The target is a YchJ family protein from Neptunomonas.

Target sequence: MLTTPSSDQHCPCGSGLLFDKCCKSYIEGAQLAPTAQALMRSRYTAFALGAVDYLIDTTAPSKRHADDHSVISEQVKNTQWCGLTIRQCKQGQAKDSTGEVEFDAYFIANGEAGVLHERSRFYKENNQWLYIDGDVSFDKE

Starting minibinder: DDDDDNKELSIIYRTLQKLFKIFKKIMKRFRGRGRRFRRRIKRIFRKILNFLKRKFDKLPKSPYLKRNILMVIYPFEMSLSQ

Predicted starting complex, target first:
Amino acid sequence: MLTTPSSDQHCPCGSGLLFDKCCKSYIEGAQLAPTAQALMRSRYTAFALGAVDYLIDTTAPSKRHADDHSVISEQVKNTQWCGLTIRQCKQGQAKDSTGEVEFDAYFIANGEAGVLHERSRFYKENNQWLYIDGDVSFDKE
Amino acid sequence: DDDDDNKELSIIYRTLQKLFKIFKKIMKRFRGRGRRFRRRIKRIFRKILNFLKRKFDKLPKSPYLKRNILMVIYPFEMSLSQ
């Protein structure tokens, strides 16, 4: 069950747009994300709102595991995502078939604030952008 | 064997969670002890954490279980450095 912000609330991804004009249509399956950045923002929002099926469905099939639903659900339960900054995008436009998005995601987990830095890799297959994996590191600030 | 690797990763994750909770309790209980005593405790936990990190580093990793494990390792390392 998705947590749904009201129509007048800003999207958790920090785009400055309201949720129903930003990530909602992607998470609900009404539209496919047109770029790697749009997919990445919608996946961040999915983590923040607990849209676990969306996260699995937008993962490259070769990277999925049988216990992903329970693993992701635990992260959603234990982590509060509280900000996102896009650092860089390499390729990932509508005309491309691969892309990278580098970002900082701010969180609170286990009573401590932190920053997850990731350079995420994406590819497009059958007009759908999919998450592959990323190079992850962490910082206190 | 993906199932065996995921079971080992899950064990590492649960062990790290328990270890960090125990560490925090011990450091809180012994706030008033001297710097050498507290540093000795940190050294013991550092050795255990490094052992678990080496096992973690050797396993092929789903992106989601990997992230969960790193989100325990990082604050644990920060706490050991202070």

All structures and binding effects described here came from computation, not from measurement.

## Trial 1: Y74F

Y74, on the binder's third helix, lay against the target's F138 and D139 and hydrogen-bonded to the backbone of D139 and K140. Y74F, which removed only its hydroxyl, was predicted to be beneficial and became the template.

The hydrogen bonds disappeared, while the ring stayed against F138 and D139. Aromatic packing was probably what mattered here, and the hydroxyl's bonds may not have repaid the cost of taking it out of water.

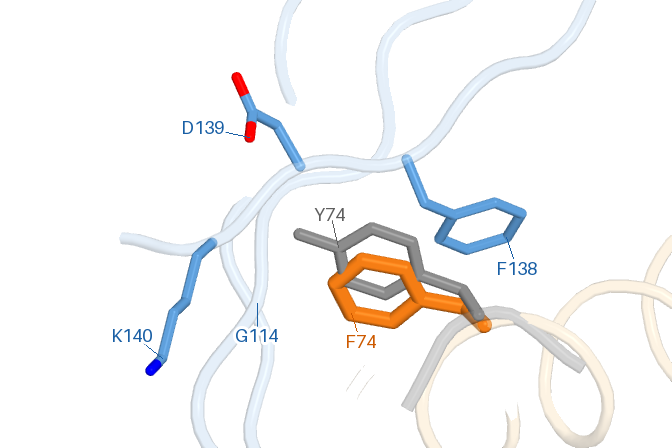
Y74F near the target's F138, D139 and K140, with the old side chain in gray, the new one in orange and target residues in blue. Here and below, any dashes link polar atoms that lie close in one sampled model; the text follows the consensus of the predictions, so the two can differ.

## Trial 2: Y64H+R67T

Both mutations fell in helix 3. The binder's Y64 hydrogen-bonded to the target's R43 and T59 and nestled against F47 and I72. Its R67 touched the target's F47, Q75 and L116, with a salt bridge to E118 and a hydrogen bond to Y131. Predicted affinity fell with Y64H+R67T.

Histidine kept T59 and I72 but lost R43 and F47, and threonine only grazed Q75 and L116. Despite some new contacts farther along the helix, the smaller side chains probably left the area around F47 underfilled. Neither can be blamed alone.

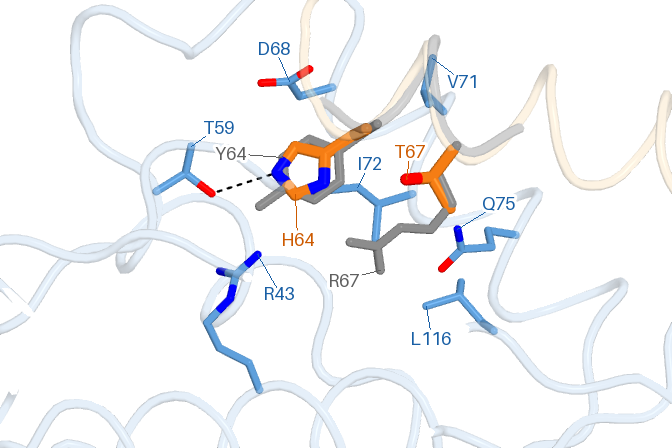
Y64H+R67T with the target's R43, T59, I72, Q75 and L116.

## Trial 3: R67L

R67L changed the same binder arginine by itself, the one that reached across the target's F47 and L116 to E118 and Y131. The result was a predicted gain, and it joined Y74F in the template.

Leucine gave up the salt bridge and hydrogen bond but still touched F47 and Q75. Nearby, the binder's N68 met the target's Q75, and its M71 reached W81. The site seemed to suit a hydrophobic side chain of reasonable bulk, which could cover F47 without burying a charge.

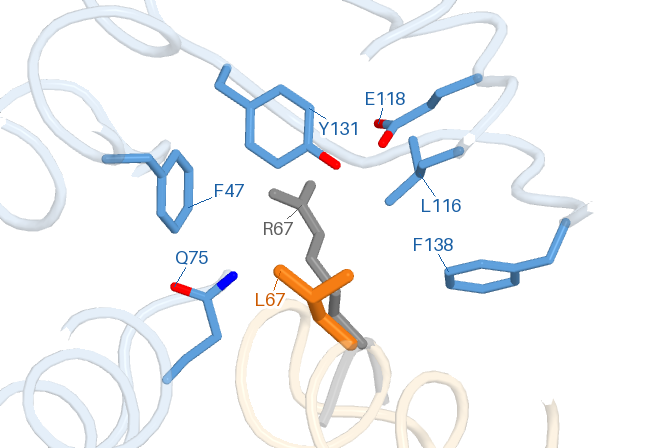
R67L among the target's F47, Q75, L116, E118 and Y131.

## Trial 4: Y13L+L70E

Y13, in the binder's first helix, leaned on the target's E74 and hydrogen-bonded to it. L70, in helix 3, covered the target's V136 and F138. Together, Y13L+L70E were expected to hurt binding.

L13 hardly reached E74, and E70 kept F138 but lost V136. A carboxylate is a poor match for a hydrophobic strand surface, though the lost tyrosine contact could also have contributed.

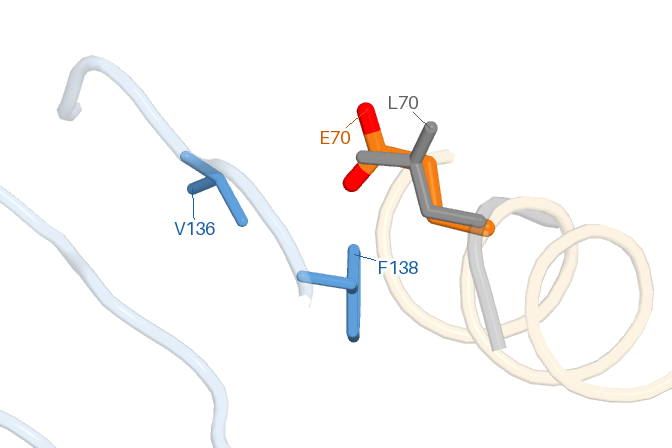
L70E beside the target's V136 and F138.

## Trial 5: S62N

The binder's S62, in the loop before helix 3, rested against the target's H65. S62N was predicted to be neutral and was not kept.

Asparagine held that contact and added hydrogen bonds to the target's H65 and D68. Such bonds may simply have replaced ones to water, for little net benefit.

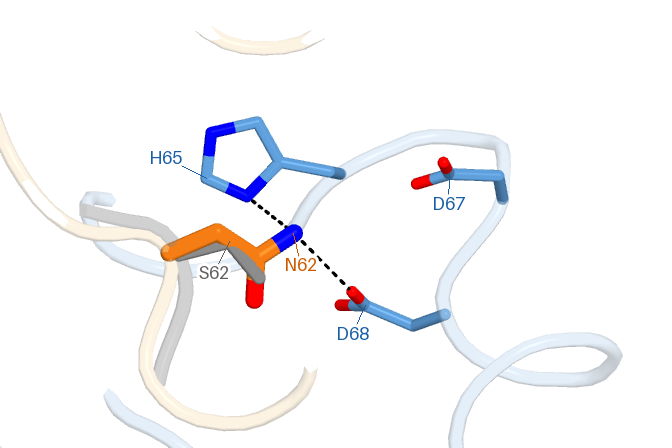
S62N near the target's H65, D67 and D68.

## Trial 6: K66V

From helix 3, the binder's K66 hydrogen-bonded to the backbone of the target's G134 and lay along V136. K66V was predicted to weaken binding.

Valine made no lasting contact with the target. It was presumably too short to bridge the gap, and it had no amine to offer the backbone.

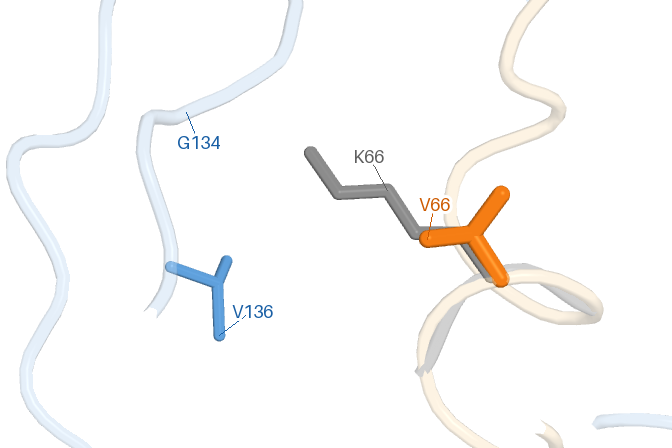
K66V opposite the target's G134 and V136.

## Trial 7: N6Q+P75T

N6, in binder helix 1, touched the target's H65 and hydrogen-bonded to D67. P75, in helix 3, sat against the target's E112. With N6Q+P75T, predicted affinity rose, and both mutations entered the template.

Q6 kept the old contacts and also lay against D67. T75 spread across A109, N110 and E112, hydrogen-bonding to N110. Elsewhere the binder's K66 gained a salt bridge to the target's D133, F20 reached N110 and M71 reached A109, although Y13 lost its hydrogen bond to E74. Glutamine's extra length may have helped, as may removing a proline from a helix, but the two effects could not be separated.

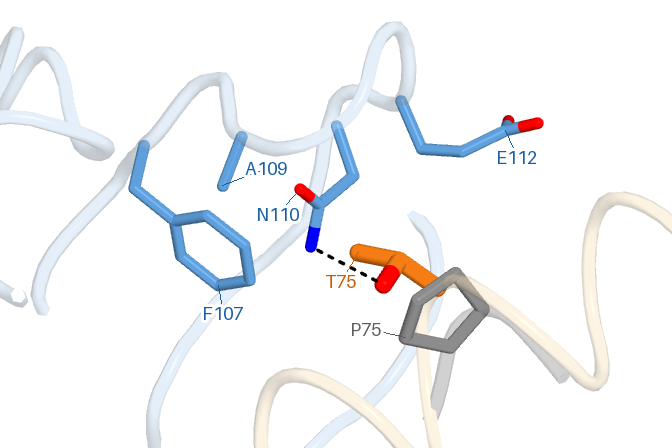
P75T with the target's F107, A109, N110 and E112.

## Trial 8: N68Y

The binder's N68, in helix 3, hydrogen-bonded to the backbone of the target's V71 and touched Q75. N68Y came out as a predicted loss.

Tyrosine lay across the target's V71, E74 and Q75 and hydrogen-bonded to N78, but the backbone bond was gone. The binder's Q6 also lost its hydrogen bond to D67, and K66 its salt bridge to D133. The large ring may have nudged the binder out of position, costing more than its new contacts were worth.

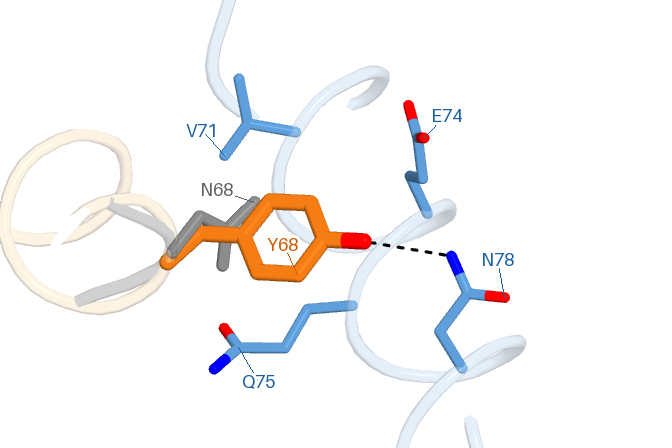
N68Y against the target's V71, E74, Q75 and N78.

## Trial 9: R14Q

R14, in binder helix 1, formed a salt bridge with the target's E74. R14Q left predicted affinity essentially unchanged, so the template kept its arginine.

Glutamine had no stable contact with the target. The salt bridge apparently contributed little, as is common for charge pairs exposed to water.

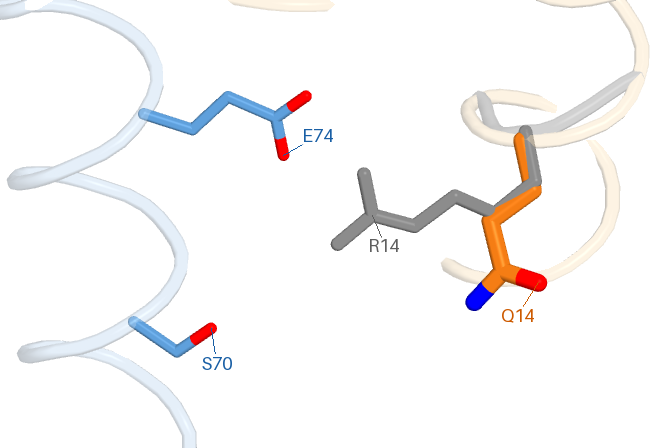
R14Q near the target's S70 and E74.

## Trial 10: M78Q

Late in helix 3, the binder's M78 lay against the target's E112 and K140. M78Q was expected neither to help nor to hurt, and it was set aside.

Glutamine touched the same residues. With charged neighbors rather than a hydrophobic pocket, this position seemed to accept a polar side chain of similar length just as readily.

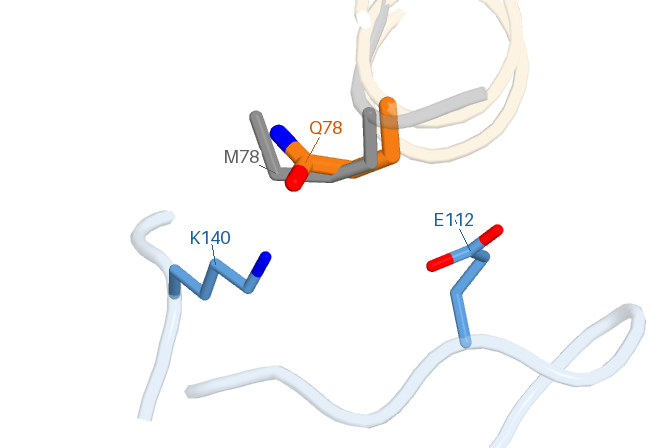
M78Q with the target's E112 and K140.

## Trial 11: Q82K

The binder's last residue, Q82, hydrogen-bonded to the target's E112. Q82K was predicted to make no real difference and was not adopted.

Lysine turned the hydrogen bond into a salt bridge. At a chain end, which is likely to be mobile and wet, the two interactions may have been worth about the same.

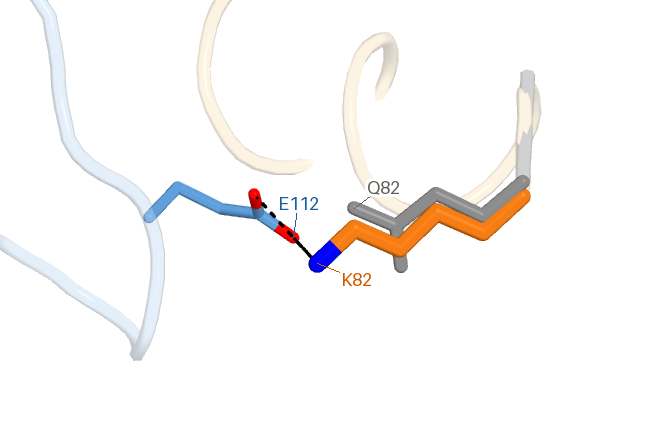
Q82K beside the target's E112.

## Trial 12: S62K+L70K

S62K+L70K replaced the binder's loop serine next to the target's H65 and its helix 3 leucine over V136 and F138. The pair was predicted to be deleterious.

K62 still touched H65. K70 kept F138 but traded side-chain packing with V136 for a hydrogen bond to its backbone. The binder's Q6 loosened from H65 and D67, and K66 lost its salt bridge. Both trials that put a charge at position 70 had now lost ground, suggesting a preference for a hydrophobic residue, though each included a second mutation.

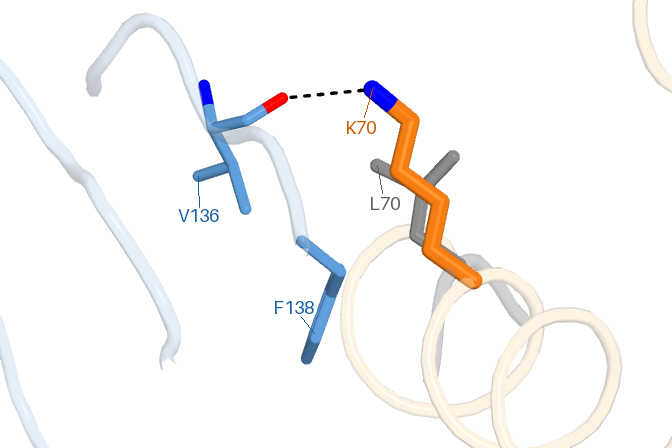
L70K beside the target's V136 and F138.

## Trial 13: Q6A

Q6A cut back the helix 1 glutamine that touched the target's H65 and D67 and hydrogen-bonded to the latter. Predicted affinity dropped.

Alanine held no steady contact, and the binder's K66 again lost its salt bridge to the target's D133. A side chain that could reach this loop probably helped to anchor helix 1. Whether glutamine did so better than the original asparagine remained open.

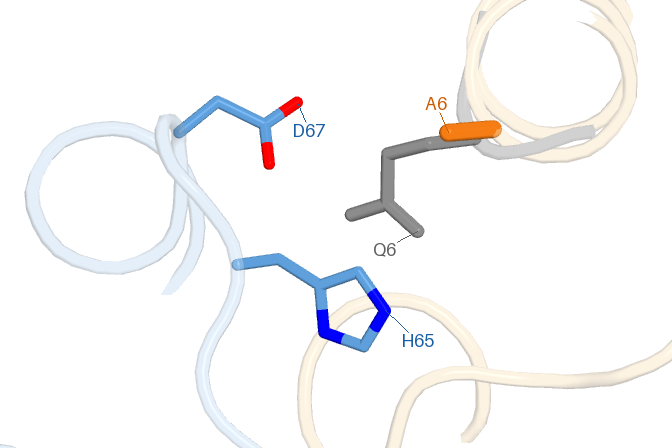
Q6A facing the target's H65 and D67.

## Trial 14: S62K+N68Y

This trial changed the binder's S62, which touched the target's H65, and its N68, which bonded to the V71 backbone and touched Q75. S62K+N68Y produced a large predicted loss.

K62 barely brushed H65, while Y68 met the target's E74, Q75 and N78. The binder's L67 left F47 for V136 and F138, L70 came off V136, and K66 lost D133. Helix 3 seemed to have shifted from its hydrophobic footing, which could explain a worse result than with N68Y alone.

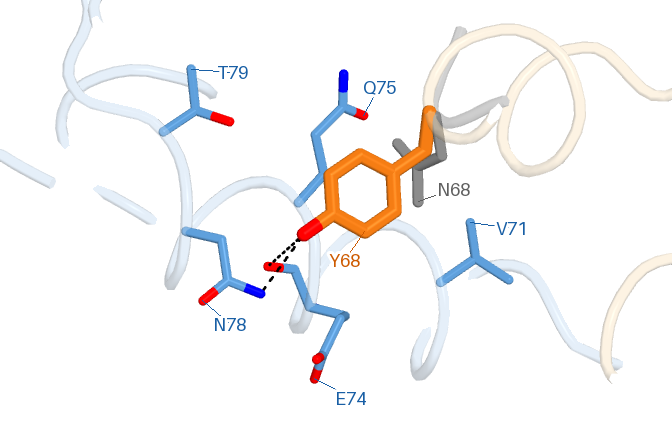
N68Y with the target's V71, E74, Q75, N78 and T79.

## Trial 15: K61Y

K61, in the binder loop before helix 3, made only glancing contact with the target's D133. K61Y proved neutral in the predictions, and the template stayed as it was.

Tyrosine settled against the target's K63 and H65, and the binder's S62, P63 and Y64 picked up contacts too. However, its Q6 let go of D67, and its Y13 of E74. Gains around the loop may have been offset by losses in helix 1.

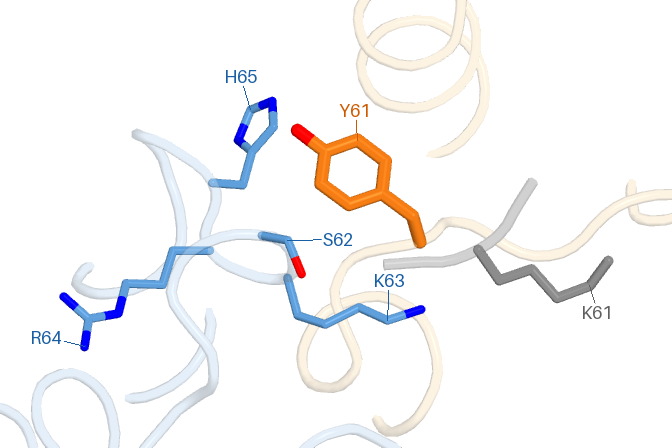
K61Y near the target's S62, K63, R64 and H65.

## Trial 16: S62K+M78Q

S62K+M78Q altered opposite ends of helix 3: the binder's loop serine by the target's H65, and its methionine by E112 and K140. Predicted binding held about level, and neither mutation was kept.

K62 hydrogen-bonded to the backbone of the target's S62 and R64 and touched K63. Q78 kept the methionine's partners, while the binder's Q6 lost D67. Since lysine was tolerated here, L70K became the likelier cause of the loss in trial 12.

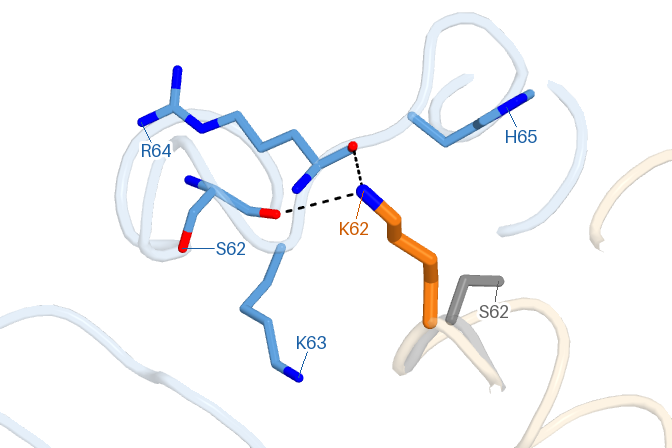
S62K near the target's S62, K63, R64 and H65.

## Trial 17: N68Y+M78Q

N68Y+M78Q replaced the binder asparagine bonded to the target's V71 backbone and the methionine lying against E112 and K140. The combination was predicted to weaken binding sharply.

Y68 touched V71, E74 and Q75 and bonded to N78, and Q78 kept the old contacts. As in trial 14, the binder's L67 lost F47, L70 lost V136 and K66 lost D133. Tyrosine at 68, unfavorable in every setting tried, was the likely driver. The contacts did not explain why M78Q, neutral alone, deepened the loss.

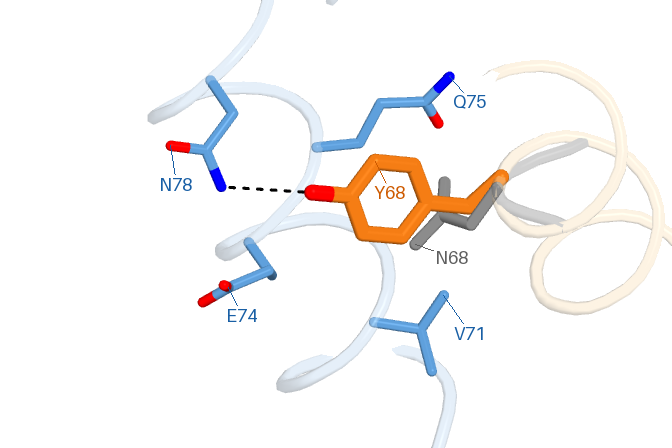
N68Y alongside the target's V71, E74, Q75 and N78.

## What this target wants

The best design was the template from trial 7, carrying N6Q+R67L+Y74F+P75T, and it was predicted to bind far better than the start.

Final sequence: DDDDDQKELSIIYRTLQKLFKIFKKIMKRFRGRGRRFRRRIKRIFRKILNFLKRKFDKLPKSPYLKLNILMVIFTFEMSLSQ

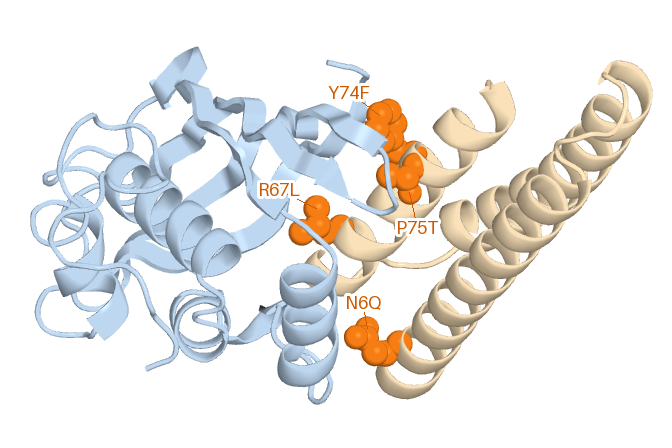
The final complex, with the target in pale blue, the binder in pale orange and the side chains that differ from the start as orange spheres.

Helix 3 carried most of the modelled interface. The predictions favored hydrophobic side chains along it: leucine at 67 against the target's F47 and L116, phenylalanine at 74 against F107 and F138, and probably leucine at 70 over V136 and F138. The binder's Y64 and M71 were also well embedded, although Y64 was never changed alone and M71 never at all.

Around this core, the predictions favored polar residues of the right reach: lysine at 66 for the target's D133 and G134, a compact asparagine at 68 for the V71 backbone, and glutamine rather than alanine at 6 for D67. Threonine at 75, bonded to N110, was favored together with Q6. Binder positions 14, 61, 62, 78 and 82 tolerated the single mutations tried, and extra polar contacts there brought no predicted gain.

The changes to avoid, by these predictions, were tyrosine at 68, short side chains at 6 or 66, shrinking 64 and 67 together, and probably either charge at 70.